Mutating a minibinder against a SnoaL-like protein

The surface this binder covers is a stretch of helix, where small alanines lie among histidine, glutamine and serine side chains, together with a neighbouring strand. It belongs to a SnoaL-like domain-containing protein from Actinomycetes. All structures and binding outcomes here are computed, not measured: they come from modelling each complex and scoring its interface.

Target sequence: MDSAKITQLVHHRAAAVSAKDAAAIVASNGPTIVEYNLAPPLRQPSAGRDPVPLEKWLATFEGPMSMQVTDLEVTVDGEVAFTTSLNCLTATPAGSTESFSLWFRATLGLRKTSGEWQVVHSHESVPFDMDGTFQASINLHP

Starting binder, 66 residues: MKVRDIQIVDEDSLIAVTEDNKIYSVEGEGAITYDKNKVKLYKPVYLEDGDVFYQDEDGDLYIEEA

Predicted structure:
Amino acid sequence: MDSAKITQLVHHRAAAVSAKDAAAIVASNGPTIVEYNLAPPLRQPSAGRDPVPLEKWLATFEGPMSMQVTDLEVTVDGEVAFTTSLNCLTATPAGSTESFSLWFRATLGLRKTSGEWQVVHSHESVPFDMDGTFQASINLHP
Amino acid sequence: MKVRDIQIVDEDSLIAVTEDNKIYSVEGEGAITYDKNKVKLYKPVYLEDGDVFYQDEDGDLYIEEA
Repeated sequence: MDSAKITQLVHHRAAAVSAKDAAAIVASNGPTIVEYNLAPPLRQPSAGRDPVPLEKWLATFEGPMSMQVTDLEVTVDGEVAFTTSLNCLTATPAGSTESFSLWFRATLGLRKTSGEWQVVHSHESVPFDMDGTFQASINLHP
Repeated sequence: MKVRDIQIVDEDSLIAVTEDNKIYSVEGEGAITYDKNKVKLYKPVYLEDGDVFYQDEDGDLYIEEA
């Protein structure tokens, strides 16, 4: 029951990215959320359910967009849960004719509040090379 | 409206995004199968509001309002 609800929540959030619907993305957030995004800063200022920062980010892309979730695992214990997945963002930067696809690791932390599962933590990362170049590993695939 | 993105949820459910960016939760009730992650519908699926999820002869998927 809870695992199925969380699975649906994760897929709905990804579909909302594909739909460029910032309000739908943040609708499942708690009032505050700890976010460690792919891009700086090291920790995002908490926006909670405010969609405006995401609207600004979405506006940097044009044309079709896709967020895919794969390898999803859901762990639930009481009113706390976390998920792990490998996600793929496909998008075209505004002003470009070239799309990109980026695989990254995603972890969500969730808490059940008043019978509703809410996202209270989001962590996204790619590896980086430890050979002295420190280049992000943006060409990996599952 | 044509579906442009599918998120597979399980063997019998998916989430569809249409070209006008609307999001639909679909419970297949036995009508959905996946062949190498491509959706195959055996029959149209009626959604909560009476909208219809269906597949044409080319394999393209659609949501049409009731």

At the outset, the binder's first strand supplies polar contacts: R4 hydrogen-bonds to the backbone of target S18 and M65, D5 to S18, and Q7 to the backbone of M67. Binder V9, I15, V17 and I23 lie against the helix between target H11 and A19. On the third strand, N21 bonds to the backbone of target A19 and S25 to target Q8. Each variant is built on, and compared with, the working design, the one that leads at that point.

1. What happens when I23V takes one carbon off a side chain in the binder's third strand? Prediction: the effect is strongly negative. I23 rests against target H12, A15, A16 and A19, whereas the valine variant cannot be placed on the target reliably. Alanines project very little, so the binder probably needs the reach of isoleucine to fill the space above them.

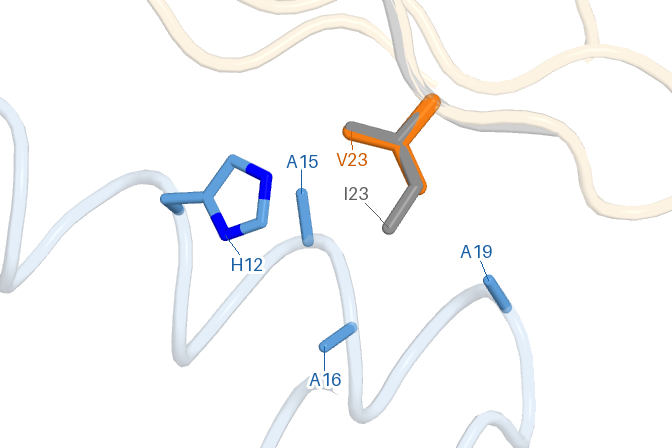
I23V laid onto the earlier design's pose, with the old side chain in gray, the new one in orange, and target H12, A15, A16 and A19 in blue. In every panel, a dashed line is a polar contact in that particular model; only those that persist from model to model count as bonds in the text.

2. And if N21Q lengthens a nearby side chain by one carbon? Prediction: this variant is far inferior by the score. N21 touches target A19 and hydrogen-bonds to its backbone; with glutamine, no dependable complex emerges. The amide group is the same in both, which suggests that the shorter side chain fits this spot better.

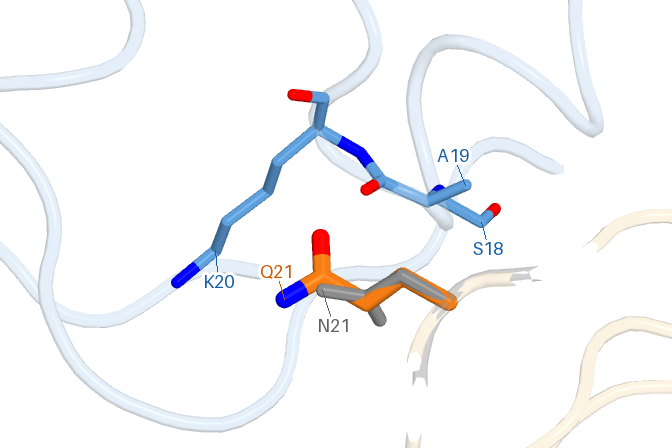
N21Q superimposed on the earlier design's pose, beside target S18, A19 and K20.

3. How does R4Y, an aromatic ring in place of a positive charge on the first strand, affect the interface? Prediction: the effect is positive. Y4 keeps the hydrogen bond to the backbone of target S18 but gives up the one to M65. Meanwhile binder D5 gains a bond to target Q68, and binder Q7 now touches and bonds to target H11. The benefit may come through these neighbours. R4Y enters the working design.

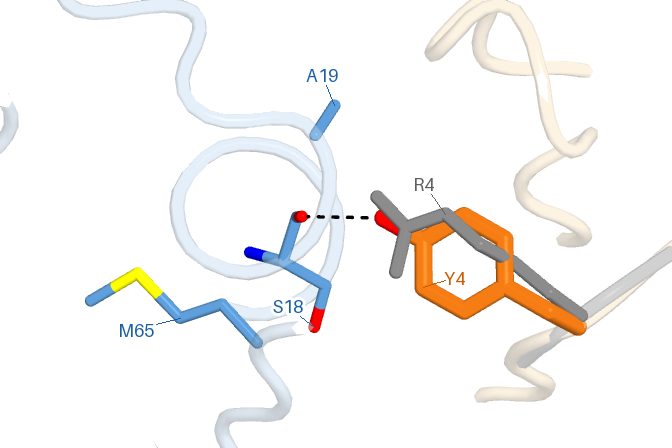
R4Y with target S18, A19 and M65.

4. What about a tyrosine at the next position, D5Y? Prediction: the effect is large and negative. In the working design, D5 sits against target S18 and hydrogen-bonds to S18, S66 and Q68. With Y5, the binder's position becomes uncertain. A bulky ring is probably a poor substitute for a compact carboxylate among these polar side chains.

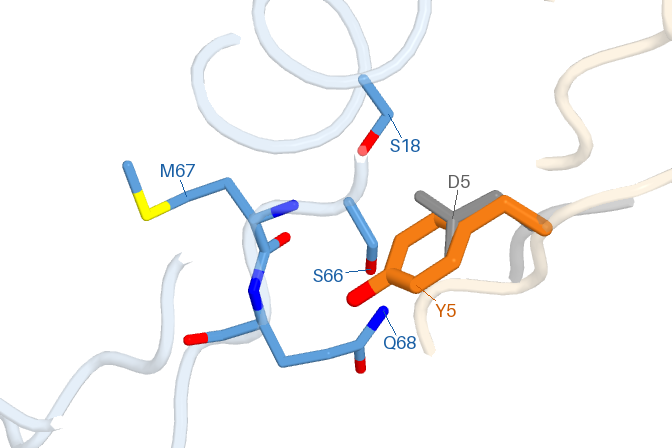
D5Y laid onto the earlier design's pose, near target S18, S66, M67 and Q68.

5. What follows from S25D/D51S, which adds an acid to the third strand and removes one from the seventh? Prediction: the pair is superior by the score. By this stage S25 only grazes target Q8 and H12, while D25 makes a hydrogen bond to Q8, whose amide is a natural donor for a carboxylate. Binder V17 also gains contact with target S18. Position 51 has no lasting contact with the target in either form, so D25 is the likelier cause, though neither mutation is tested alone. Both are carried forward.

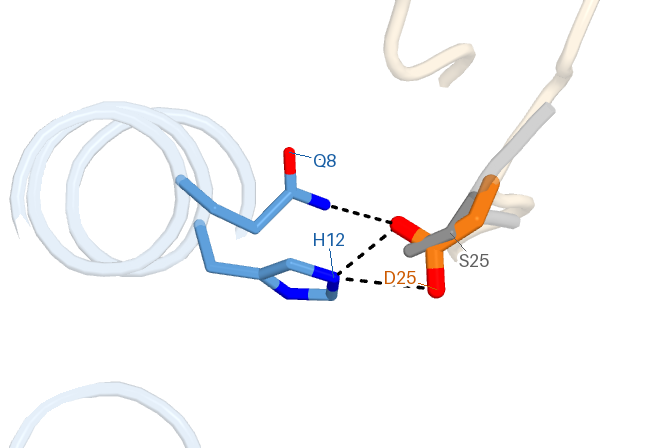
S25D with target Q8 and H12.

6. Where does V9K, with its long charged side chain on the first strand, leave the design? Prediction: inferior by the score. V9 lies against target H11; K9 keeps that contact and adds a hydrogen bond to target Q8. The contacts alone do not explain the decline. Possibly the new bond fails to repay the cost of restraining a flexible lysine and partly removing it from water.

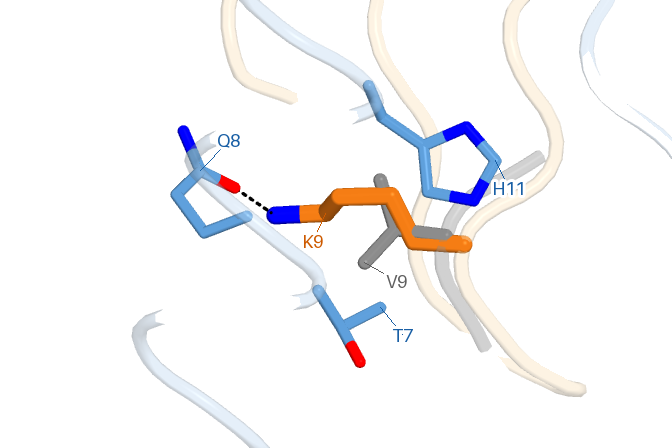
V9K with target T7, Q8 and H11.

7. Does the side chain matter at position 6, also on the first strand, when we try I6H? Prediction: the effect is negative. Both residues hydrogen-bond to target Q68 through their own backbone, so the interface offers no clear explanation. Isoleucine favors strand structure and may help the binder hold its shape.

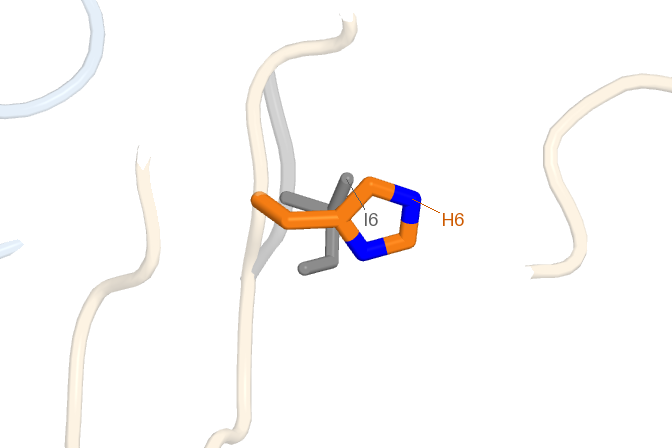
I6H, with no target residue close enough to be drawn.

8. What does I23D do, placing a charge opposite the helix? Prediction: the variant is much inferior by the score. The isoleucine's contacts with target H12, A15, A16 and A19 give way to a complex that cannot be modelled with confidence. Alanine methyl groups offer a carboxylate no bonding partner. Together with I23V, this points to a need for both reach and nonpolar character.

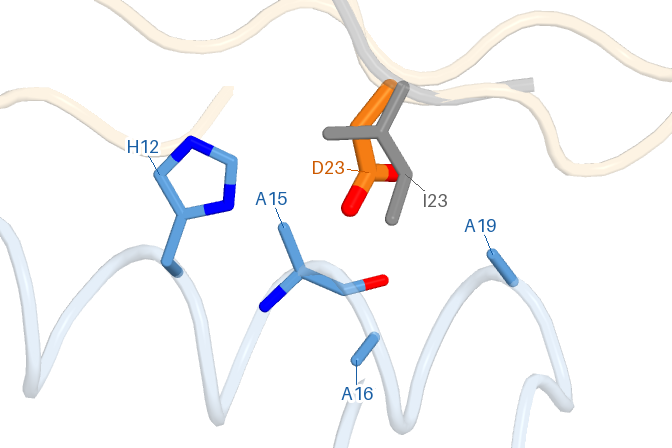
I23D superimposed on the earlier design's pose, facing target H12, A15, A16 and A19.

9. How does the binder respond to Q7I/N21Q, which changes the first and third strands together? Prediction: the effect is strongly negative. I7 still touches target H11 and A15, but loses the contact with A14 and the glutamine's hydrogen bonds to H11 and the M67 backbone. Binder D5 and I6 also lose their bonds to target Q68. Q21 touches target A19, as N21 does. Isoleucine cannot replace an amide's bonds, but N21Q is already very costly alone, so the share due to Q7I is unknown.

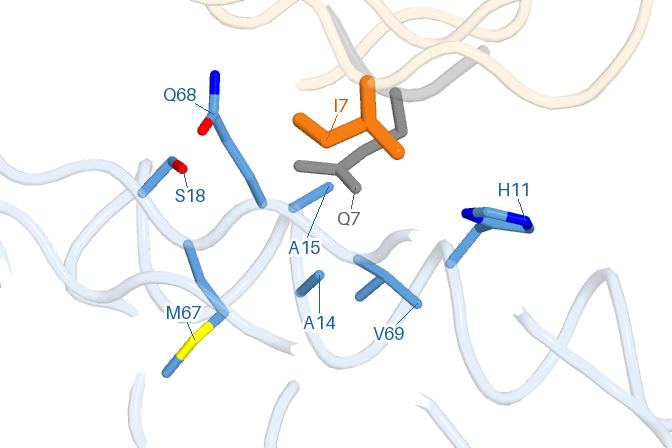
Q7I with target H11, A14, A15, S18, M67, Q68 and V69.

10. What should we expect of I8N, on the first strand at the fringe of the interface? Prediction: a large negative effect. Old and new residues alike only brush target H11, yet binder D5 loses its bond to target S66, and the backbone of binder I6 its bond to Q68. The damage appears indirect: asparagine may support this strand less well than isoleucine does.

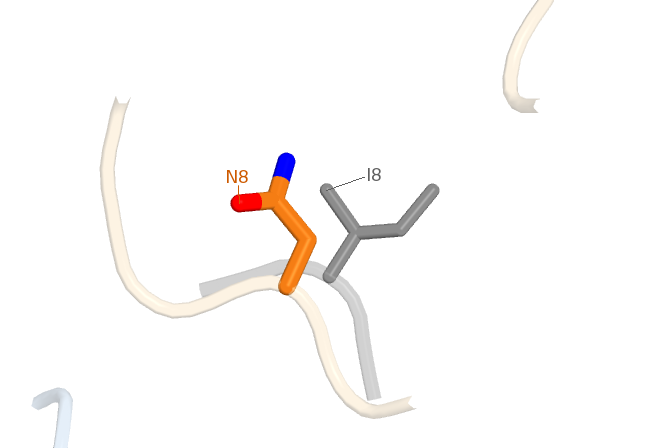
I8N, with no target residue near enough to appear.

11. What comes of D5T, which offers a small neutral hydroxyl in place of the acid? Prediction: it is inferior by the score. T5 bonds to target S66 and Q68, but loses both the bond and the close contact with S18. Binder Q7 gains a contact and a bond with target Q68 while losing its bond to the M67 backbone. The S18 and M67 links may be worth more than their replacements.

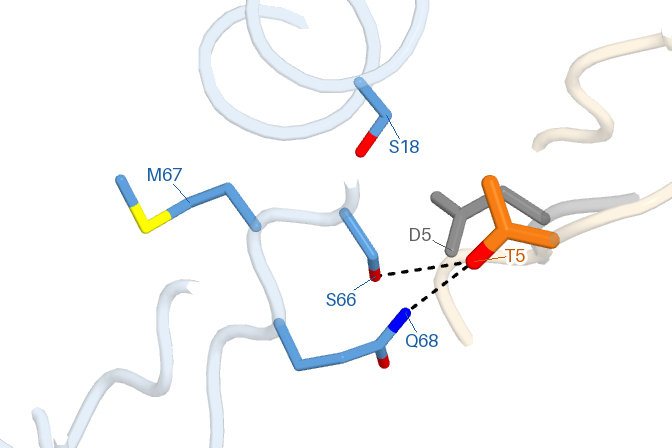
D5T with target S18, S66, M67 and Q68.

12. Suppose D5E keeps the charge and extends it by one carbon: what then? Prediction: the effect is negative, and large. Where D5 bonds to target S18, S66 and Q68, E5 leaves the binder without a well-defined placement. Charge alone does not seem sufficient; the distance from backbone to carboxylate probably matters too.

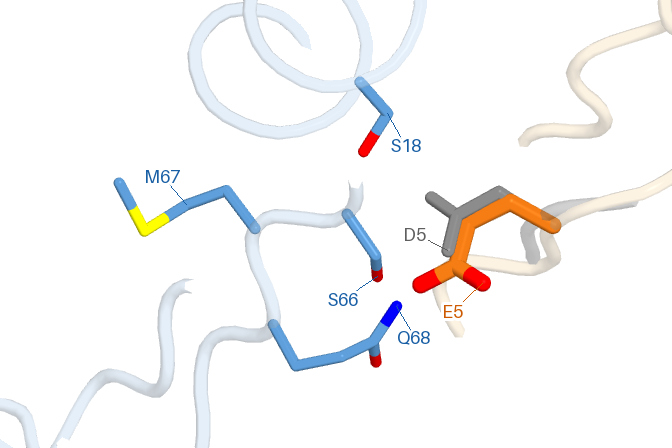
D5E laid onto the earlier design's pose, near target S18, S66, M67 and Q68.

13. How do two first-strand mutations, D5Y/V9T, behave together? Prediction: far inferior by the score. No trustworthy arrangement remains to show what replaces the polar bonds of D5 or the contact of V9 with target H11. D5Y alone has a similar outcome, so we learn little about threonine at position 9, except that it brings no rescue.

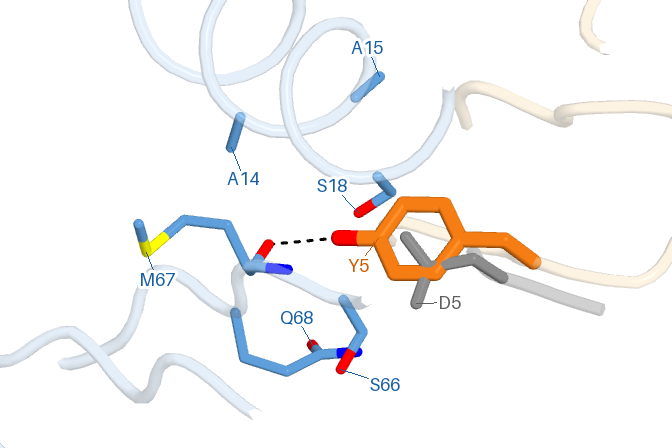
D5Y with target A14, A15, S18, S66, M67 and Q68.

14. What is the result of returning a positive charge to position 4 with Y4K? Prediction: the variant is superior by the score. K4 keeps the hydrogen bond to the backbone of target S18 and drops the ring's contact with P64. Binder D5 loses its bonds to target S66 and Q68, and binder I6 its backbone bond to Q68. These losses do not account for a gain, although lysine's amino group is a good donor for a backbone carbonyl. Y4K joins the working design.

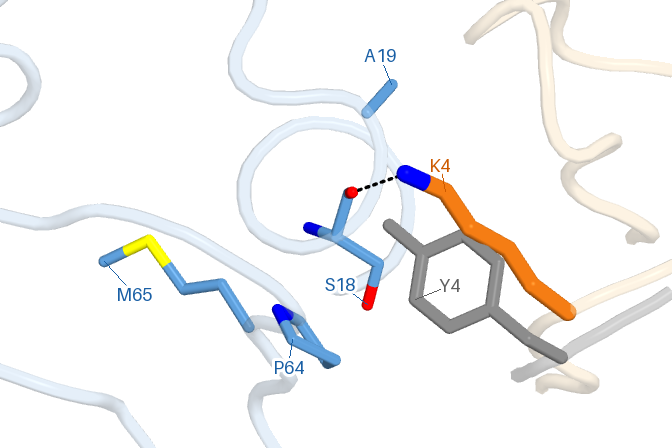
Y4K with target S18, A19, P64 and M65.

15. What happens when Q7D/D25L puts an acid on the first strand and a nonpolar residue on the third? Prediction: the effect is strongly negative. In the working design, Q7 lies along target H11, A14 and A15 and bonds to H11 and the M67 backbone, while D25 bonds to target Q8. The variant yields no reliable complex. Aspartate may be too short to span helix and strand, and leucine's side chain cannot hydrogen-bond; either could be responsible.

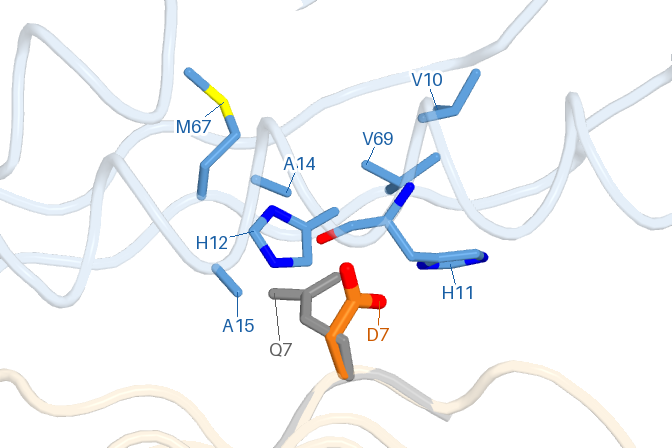
Q7D superimposed on the earlier design's pose, among target V10, H11, H12, A14, A15, M67 and V69.

16. How does D5H/Q7E fare, moving the negative charge along the first strand? Prediction: the effect is negative. H5 retains the bond and contact with target S18, reaches S66 and Q68, and bonds to the M67 backbone. E7 keeps the glutamine's helix contacts but trades the M67 bond for bonds to target Q68 and the V69 backbone. Binder I6 regains its backbone bond to Q68. This richer network leaves the outcome unexplained, and neither mutation can be singled out.

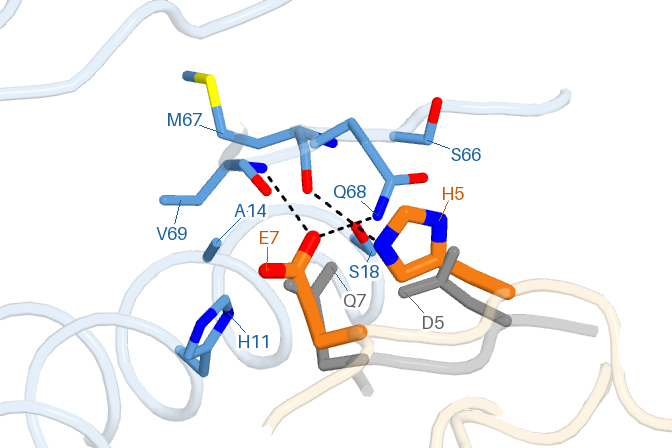
Q7E and D5H with target H11, A14, S18, S66, M67, Q68 and V69.

17. What do we get from K4E/D5M, which reverses one charge and removes its neighbour's? Prediction: a variant far inferior by the score. E4 loses the bond to the target S18 backbone and merely skims P64. M5 touches target S18 and S66 without a hydrogen bond. Binder Q7 also loses target A14 and its M67 bond, and the backbone of binder I8 loses a bond to target H11. A carboxylate cannot donate to a carbonyl, and methionine bonds poorly, so both mutations may loosen the hold on S18.

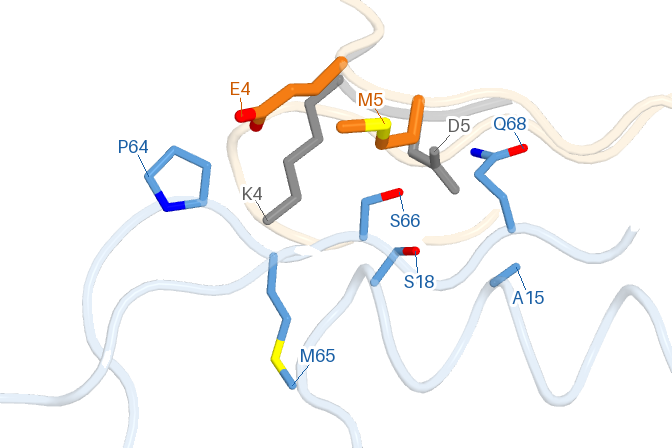
D5M and K4E with target A15, S18, P64, M65, S66 and Q68.

The best design overall is variant 14, which differs from the start by R4K/S25D/D51S. It is far superior to the starting binder by the score, and its interface is modelled with confidence.

Final binder: MKVKDIQIVDEDSLIAVTEDNKIYDVEGEGAITYDKNKVKLYKPVYLEDGSVFYQDEDGDLYIEEA

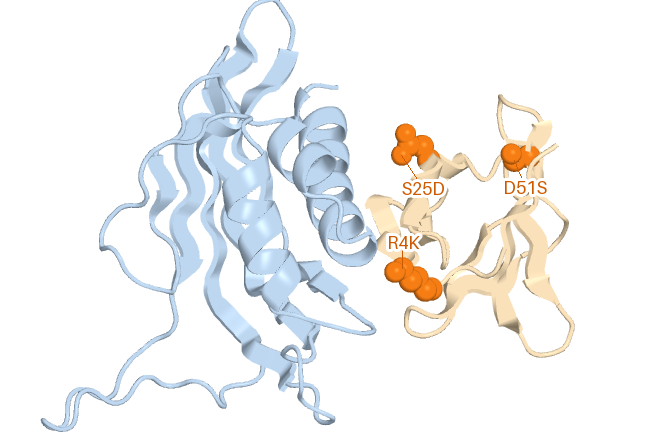
The whole final complex, with the target in pale blue, the binder in pale orange and the side chains that differ from the start as orange spheres.

For this target, the predictions favor a nonpolar centre bordered by well-placed polar groups. Binder V9, I15, V17 and I23 cover the helix from target H11 to A19, with full-length isoleucine preferred at 23 and asparagine beside it at 21. Position 4 appears to want a hydrogen-bond donor for the target S18 backbone, lysine being the best tried, and position 5 a short aspartate for S18. Glutamine at 7 links target H11 to the M67 backbone, and aspartate at 25 reaches target Q8, although mutations at these two positions are tested only in pairs.

The predictions argue against shortening or charging I23, lengthening N21, replacing D5, putting lysine at 9, or substituting polar residues for I6 and I8, even though those side chains scarcely meet the target. Nor do they reward hydrogen bonds for their own sake: extra bonds to target S66 and Q68 do not reliably go with better modelled binding.